# A minibinder on a Pseudomonadaceae dehydrogenase

The binder covers a patch of helices and an adjoining loop on an FAD/FMN-containing dehydrogenase from Pseudomonadaceae. This surface mixes methionine, proline, aliphatic and aromatic side chains with a few basic ones. All structures and binding outcomes here are computed predictions, and none comes from an assay.

Target sequence: MKFWTLLLLSLLPCWAMALEVGERLPPWTLLDQFDAPYSLNEDARILLVARDMGGAKLVNAALQGQPKGYLEGRKAVFLADIQRMPALIARMFALPSMRSYDYRVVLDREGRIAPNYGVADDSVLWLELDHQRVVAQHAFTDAAALKTALEQAQK

Starting minibinder, 92 residues: SEERRELYATIRRIARDPGYSFDDLYMLAMIAIKVHVLYRASKGNPLSPEEIQALIAEGEAKMKTYEQGDPKDLKAAREYILSLVDKYEAEL

In silico complex, binder last:
Amino acid sequence: MKFWTLLLLSLLPCWAMALEVGERLPPWTLLDQFDAPYSLNEDARILLVARDMGGAKLVNAALQGQPKGYLEGRKAVFLADIQRMPALIARMFALPSMRSYDYRVVLDREGRIAPNYGVADDSVLWLELDHQRVVAQHAFTDAAALKTALEQAQK
Amino acid sequence: SEERRELYATIRRIARDPGYSFDDLYMLAMIAIKVHVLYRASKGNPLSPEEIQALIAEGEAKMKTYEQGDPKDLKAAREYILSLVDKYEAEL
């Protein structure tokens, strides 16, 4: 009894680095695709996080055809972790491409912030915030589901 | 040029790194083609618009074939990207 009970406790994901509901996010400032600063603030209600091209592709598909200001109108912010993208590739290809988007991309170029949130591969982490406290979290792996969630967030 | 060699070396490094996803490799294949297009233009021997579209269409067809694998064919995607870089770097 005691041995397998301790074994089961050791299987808990205690070092998964996932956020907990109720946790206050530390403030941070990062640059967007235009090198303009964005600071996480108490007005933000939705934080979307991607760590790879799979997650970024989901966000791009969910926002296709939406006007400029769509995320801002929902008090939503998109944070993309591009730390694995070599600086030469980012400068020559990715940043120019993102500058043509109708939406803001806040960039974690060095992996200082997004890894702390526990976003999975090929996914978008959706954090609902109230004055920088996490009140809910959800992972999306389907662009249509993410699009619907964003549409429903309009209030 | 020196920048072109650095780009091809970077592309090879990414293609050999098992930590990159299929969608990362898809983007990498398109970048490899774009580097070649830019090189030809820089040497005063640009590809025609039709030739550029053919290269992009072929690259997309290859990557979409690998994407349809179950599981997605990462090995074939990596081999294809490396073959593109080998071909383009040896273009003469």
């Amino acid at each position: 009894m005691k041995f397998w009970t301790l074994l089961l406790l050791s299987l808990l994901p205690c070092w998964a680095m996932a956020l907990e509901v109720g946790e206050r996010l530390p403030p941070w400032t990062l640059l967007d695709q235009f090198d303009a600063p964005y600071s996480l603030n108490e007005d933000a209600r939705i934080l979307l996080v991607a760590r790879d091209m799979g997650g970024a592709k989901l966000v791009n598909a969910a926002l296709q055809g939406q006007p400029k200001g769509y995320l801002e109108g929902r008090k939503a912010v998109f944070l993309a972790d591009i730390q694995r993208m070599p600086a030469l590739i980012a400068r020559m290809f990715a940043l120019p491409s993102m500058r043509s988007y109708d939406y803001r991309v806040v960039l974690d170029r060095e992996g200082r912030i997004a890894p702390n949130y526990g976003v999975a591969d090929d996914s978008v982490l959706w954090l609902e915030l109230d004055h920088q406290r996490v009140v809910a979290q959800h992972a999306f792996t389907d662009a249509a589901a993410l699009k619907t969630a964003l549409e429903q967030a309009q209030k | 040029s020196e920048e072109r060699r650095e780009l091809y070396a970077t592309i090879r490094r990414i293609a050999r790194d098992p930590g990159y996803s299929f969608d990362d490799l898809y983007m990498l294949a398109m970048i490899a083609i774009k580097v070649h297009v830019l090189y030809r233009a820089s040497k005063g021997n640009p590809l025609s618009p039709e030739e550029i579209q053919a290269l992009i269409a072929e690259g997309e067809a290859k990557m979409k074939t690998y994407e349809q694998g179950d599981p997605k064919d990462l090995k074939a995607a990596r081999e294809y990207i490396l073959s593109l870089v080998d071909k383009y770097e040896a273009e003469l």

The starting design cannot be placed on the target with confidence. Each variant is made from the best design so far, called the parent, and compared with it. Swaps always refer to binder residues.

## A binder loop and the two contact helices

E67M, in a binder loop, gives a poorer predicted binder than the starting design. The swap trades a carboxylate for a flexible nonpolar chain, but neither design has a reliable placement, so contacts cannot explain the difference. The binder keeps E67.

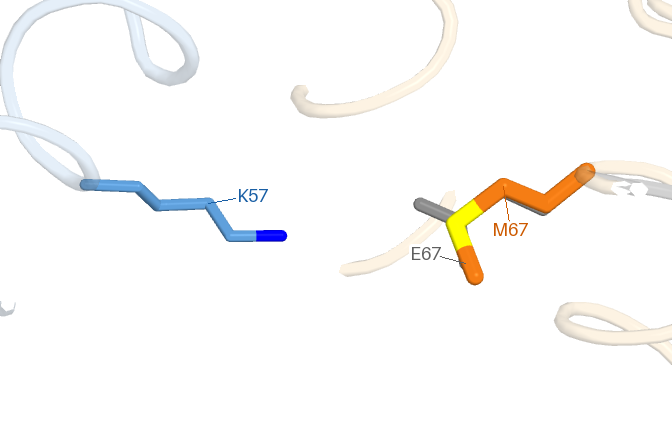
E67M near target K57, with the old side chain in gray, the new one in orange and target residues in blue. These views use one predicted model apiece and draw its polar contacts as dashes; a bond that most other predictions lack is treated as absent in the text.

For T10V, in helix 1, the predicted effect is positive. The binder now takes up a defined position, with its V10 resting against target P86 and I89. Valine keeps the branched shape of threonine but has a methyl in place of the hydroxyl, which plausibly suits these nonpolar neighbours. This variant becomes the parent.

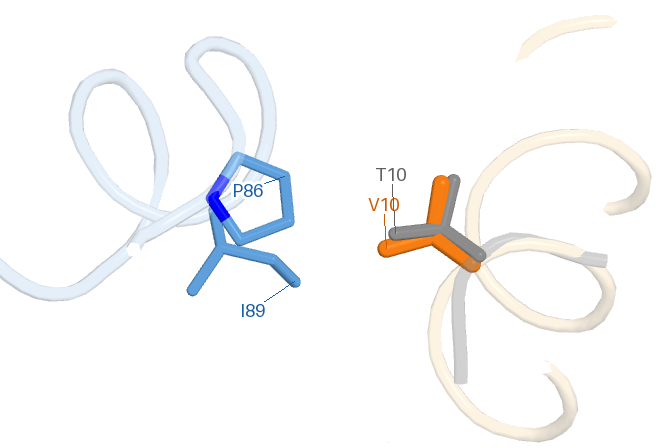
T10V beside target P86 and I89.

With I31M, in helix 2, the modelled interface deteriorates sharply. The parent's I31 lies against target I89 and F93, whereas the variant has no dependable placement. Methionine is also hydrophobic, so the likely difficulty is shape: a longer, more flexible chain replaces a compact, branched one. The swap is dropped.

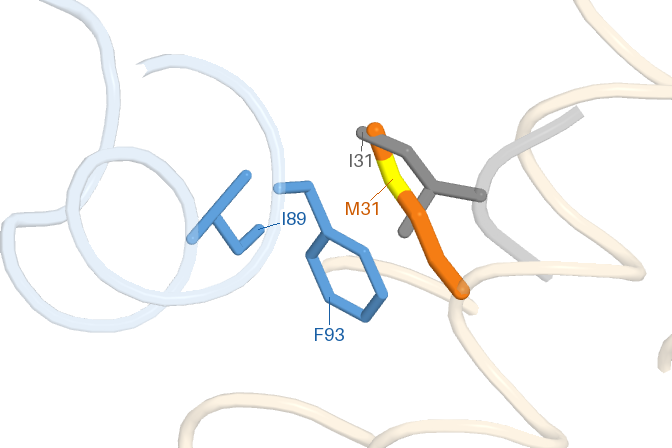
I31M with target I89 and F93.

D24M, also in helix 2, is predicted to strengthen binding. Binder D24 touches target M53 and hydrogen-bonds to its backbone. Methionine gives up that bond, keeps the M53 contact and also reaches target M85, while the neighbouring binder D23 loses its contact with target G54. Nonpolar packing against two methionines appears to be worth more than the hydrogen bond, perhaps because it also avoids stripping water from a carboxylate. M24 joins V10 in the parent.

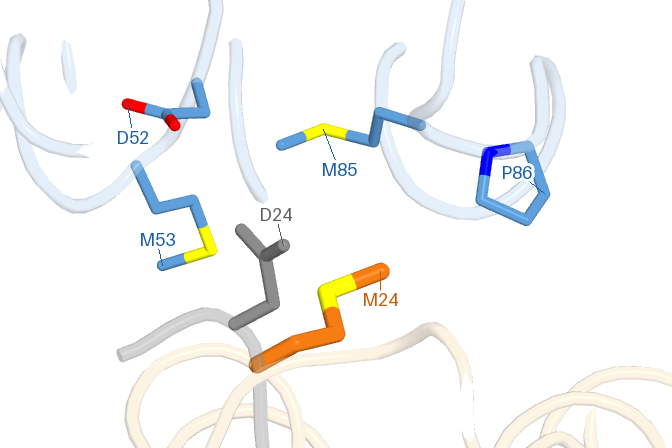
D24M among target D52, M53, M85 and P86.

## Around the target loop and its neighbouring helices

Y20L/M24D underperforms in silico by a wide margin. In the parent, loop residue Y20 hydrogen-bonds to the backbone of target R84, and binder M24 spans target M53 and M85. Leucine has no side-chain hydrogen-bonding group, aspartate undoes the preceding gain, and the binder no longer docks convincingly. The cost of Y20L alone is unknown, and neither swap is kept.

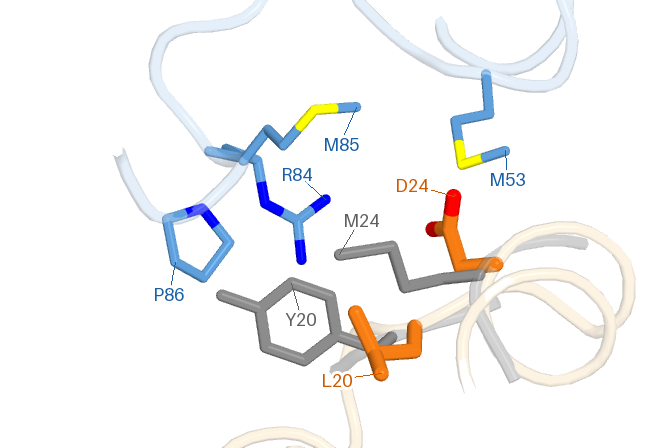
Y20L/M24D laid onto the parent's pose, with target M53, R84, M85 and P86.

The predicted effect of L7Y/K34G is strongly negative. Binder L7, in helix 1, sits against target L88, M92 and F93, and binder K34, in helix 2, also leans on F93. The variant's position is uncertain. Tyrosine may crowd the site, while glycine removes a side chain and tends to loosen a helix, so either swap could be responsible. The parent stands.

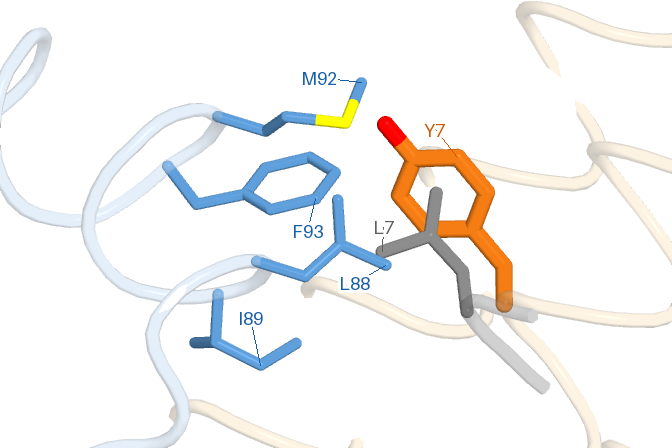
L7Y laid onto the parent's pose, near target L88, I89, M92 and F93.

D23F, in helix 2, makes a much poorer predicted binder. The aspartate contacts target M53 and K57 and forms a salt bridge with the lysine. With phenylalanine, no clear binding mode emerges. A neutral ring cannot replace the charge pairing, and its bulk may add to the problem. D23 stays in the binder.

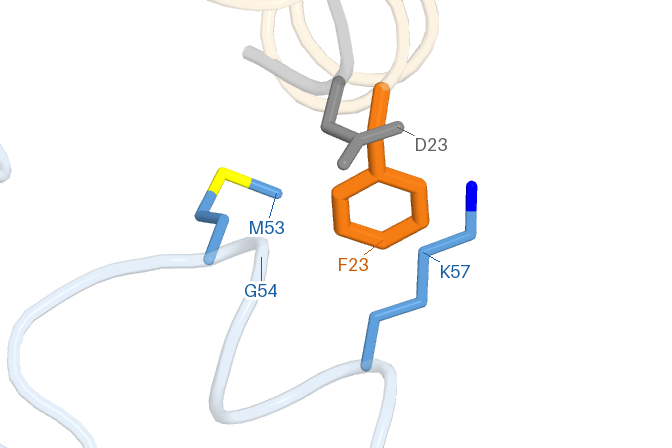
D23F superimposed on the parent's pose, with target M53, G54 and K57.

L7K is predicted to weaken binding greatly. Lysine still reaches target M92 and F93 but loses the leucine's contact with target L88. Elsewhere, binder V10 leaves target P86 and I89, and the backbone of binder G19 loses a hydrogen bond to target R84. New contacts, from binder I14 to target I89 and from binder Y20 and M24 to target P86, evidently do not compensate. A positive charge may be unwelcome on this largely nonpolar helix face, and the swap is set aside.

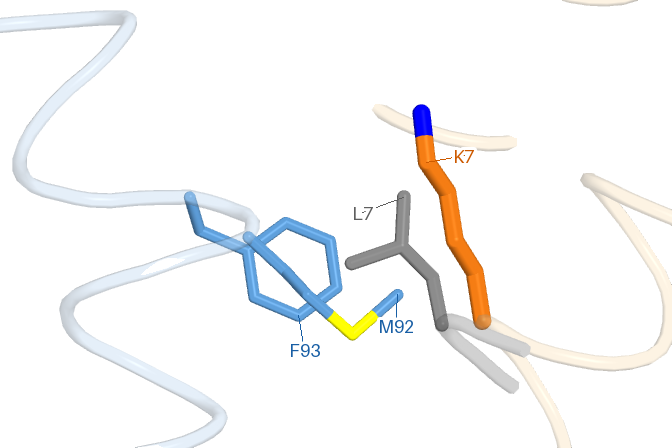
L7K with target M92 and F93, the parent laid onto the variant's pose.

## Facing target F93 and K57

I31W heavily underperforms in silico. The isoleucine's fit against target I89 and F93 gives way to an ill-defined complex. Taken with I31M, this suggests that the site has little room for a longer or bulkier side chain, however hydrophobic. The parent retains I31.

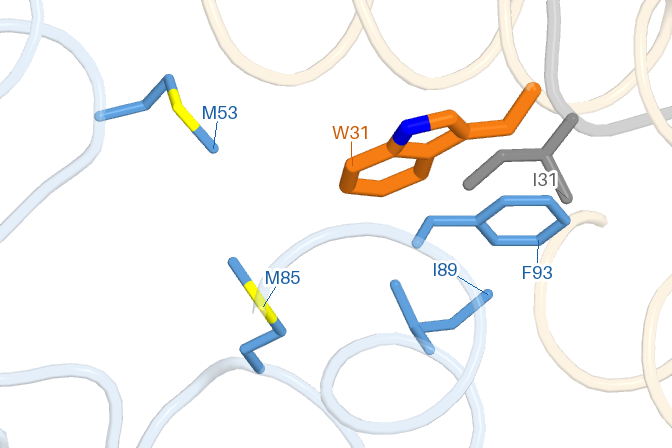
I31W among target M53, M85, I89 and F93.

With K34N, the modelled interface deteriorates. Lysine lies against target F93, probably through the hydrocarbon part of its chain, while the shorter asparagine makes no lasting contact with the target. A salt bridge appears between binder D17 and target R84 but does not make up the difference. Lysine is kept.

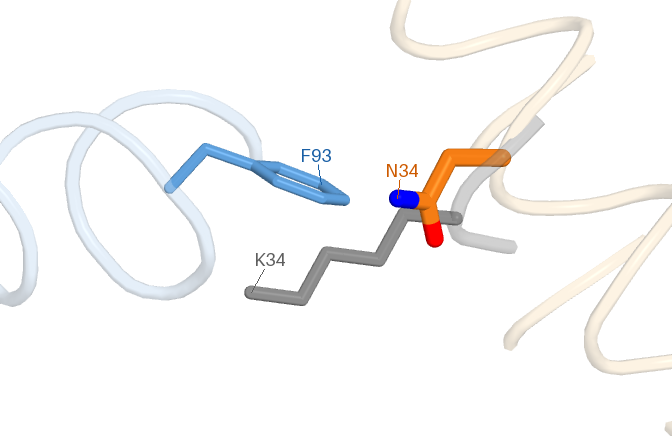
K34N next to target F93.

E67L has a negative predicted effect. The loop glutamate only grazes target K57, and leucine finds no consistent partner. Both nonpolar replacements at this position fare worse than glutamate, which may reflect a loose electrostatic attraction to the lysine, although so faint a contact is thin evidence. The parent is unchanged.

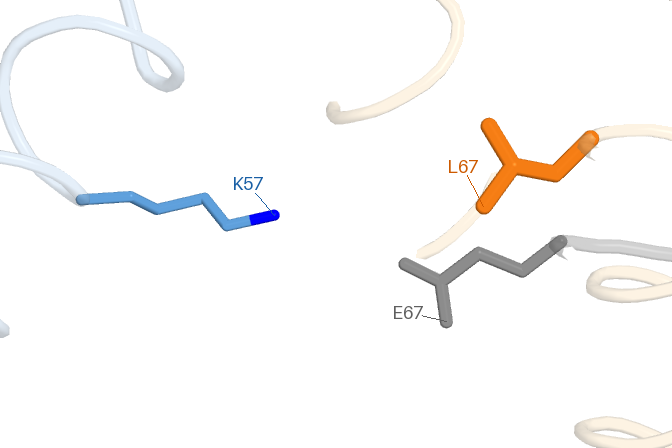
E67L near target K57.

## Along the target from P86 to M92

L7N outperforms the parent in silico. Leucine's packing against target L88, M92 and F93 is replaced by glancing contacts with target L88 and R91, and the binder shifts. Its V10 moves from target P86 and I89 to L88, its Y20 gains target P86, and its M24 gains target I89. The backbone hydrogen bond from binder G19 to target R84 is lost.

The contacts of asparagine itself do not explain the gain. One reading is that a small, neutral side chain lets the helices settle differently without the charge or length of lysine. N7 is carried forward with V10 and M24.

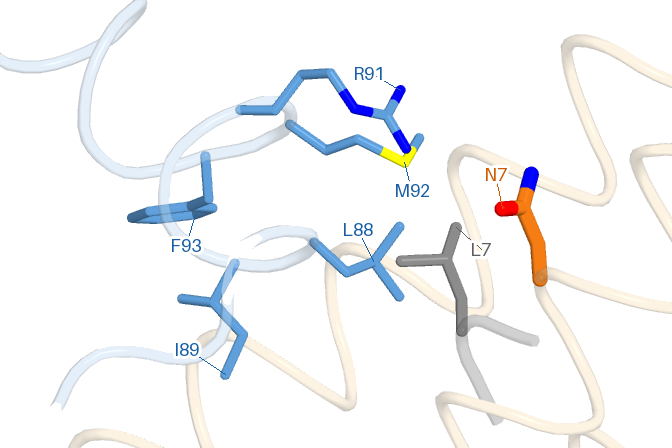
L7N facing target L88, I89, R91, M92 and F93.

L28M, in helix 2, is a far poorer predicted binder than this new parent. Binder L28 presses on target I89, and with methionine the complex loses its defined arrangement. The two side chains are similar in size, so branching or lower flexibility may be what favors leucine, which stays.

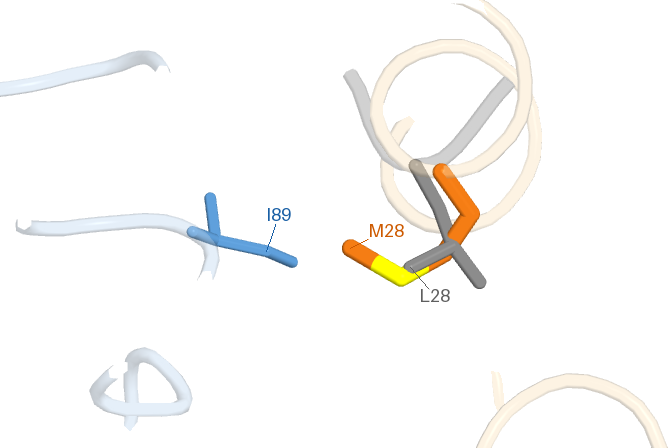
L28M beside target I89.

For I14W/K34M, the predicted effect is large and negative. In the parent, I14 of helix 1 meets target P86, and binder K34 now rests on target M92 and hydrogen-bonds to its backbone. The variant cannot be placed reliably. Tryptophan may be too large beside the proline, and methionine lacks the lysine's amino group, but the two effects cannot be separated. Both swaps are discarded.

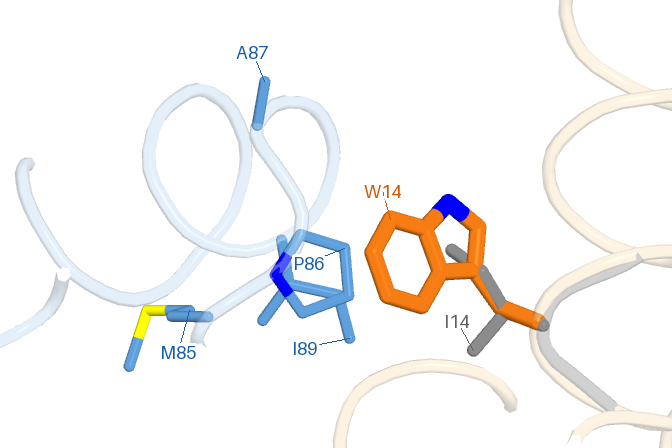
I14W laid onto the parent's pose, with target M85, P86, A87 and I89.

K34S is predicted to weaken binding severely. Serine keeps neither the packing nor the backbone hydrogen bond at target M92, and the binder adopts a different pose. As with asparagine, a short polar side chain seems unable to span the gap. The parent keeps K34.

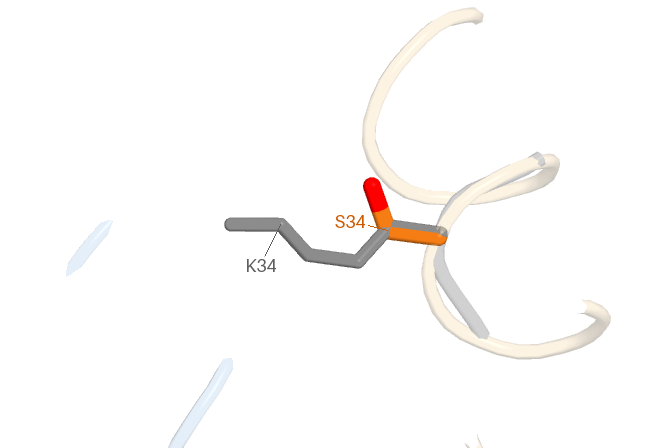
K34S with the parent laid onto the variant's pose and no target residue close enough to be drawn.

With I14V, the modelled interface deteriorates markedly. Both isoleucine and valine touch target P86, so the contacts leave the size of the loss unexplained. The extra carbon of isoleucine may give a closer fit, and binder I14 is retained.

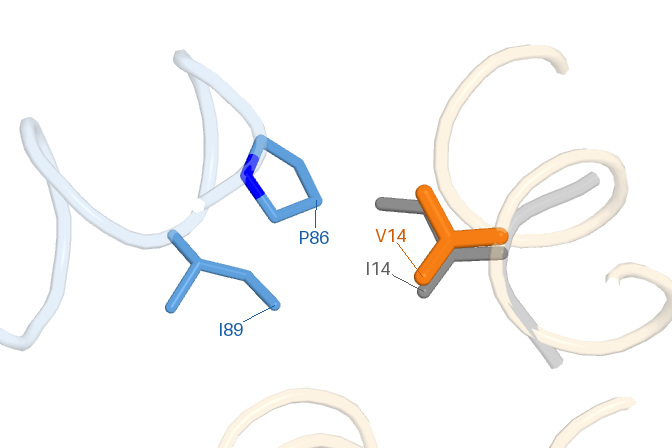
I14V with target P86 and I89.

The modelled interface improves with V10T/I31V. Threonine keeps the contact that binder V10 makes with target L88. Binder V31 holds on to target L88, I89 and M92 but gives up the isoleucine's contact with F93. Elsewhere, binder M24 gains target P86 and binder M27 gains target M85.

A smaller branched residue at position 31 may let helix 2 sit closer, which would fit the losses with methionine and tryptophan. Neither swap is tested alone in this parent, however, so neither can take the credit. The earlier advantage of valine at position 10 arose against different target neighbours and need not apply here. Both swaps are kept.

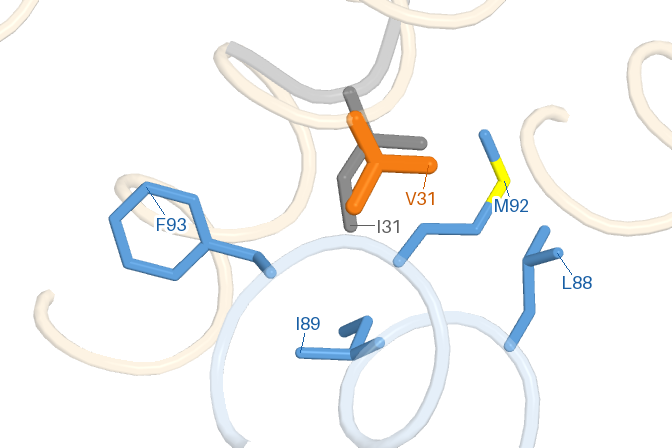
I31V among target L88, I89, M92 and F93.

## The interface as a whole

The best design of the series differs from the start by L7N/D24M/I31V, with position 10 back at threonine. It is a far better predicted binder than the starting design, and its interface is modelled with confidence.

Final sequence: SEERRENYATIRRIARDPGYSFDMLYMLAMVAIKVHVLYRASKGNPLSPEEIQALIAEGEAKMKTYEQGDPKDLKAAREYILSLVDKYEAEL

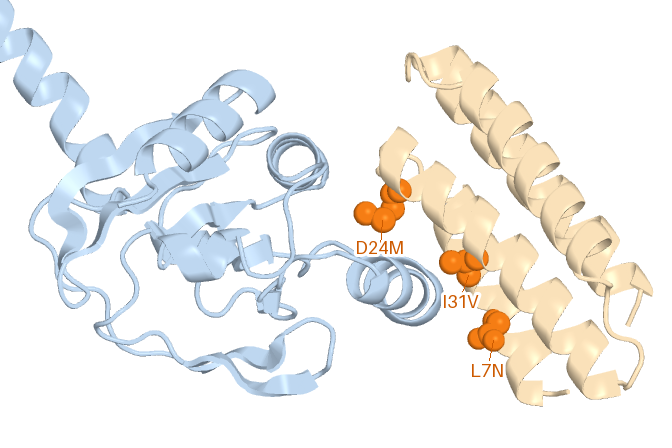
The final complex, with the target in pale blue, the binder in pale orange and the side chains that differ from the start as orange spheres.

The predictions favor a closely fitted nonpolar face on binder helix 2. Its M24 covers target M85, P86 and I89, and its M27 covers target M53, M85, I89 and F93. Binder L28 and V31 both meet target I89, with leucine preferred at position 28 and a compact, branched residue at 31. Binder M30 and V35 extend the face to target F93 and M92 respectively, although they, like M27, are never varied. From helix 1, T10 and I11 meet target L88, while binder I14, favored over valine, joins loop residue Y20 on target P86.

Two charged binder residues flank this face. The predictions favor aspartate at position 23, paired with target K57, and lysine at 34, long enough to lie against target M92 and bond to its backbone. At the margins, they prefer a small, neutral asparagine at binder position 7 and glutamate at 67.

They disfavor long or bulky side chains at binder position 31, methionine at 28, short side chains at 34, lysine at 7 and nonpolar replacements for the acids at 23 and 67. Added hydrophobicity is expected to help only where its shape suits the target, as methionine appears to at position 24.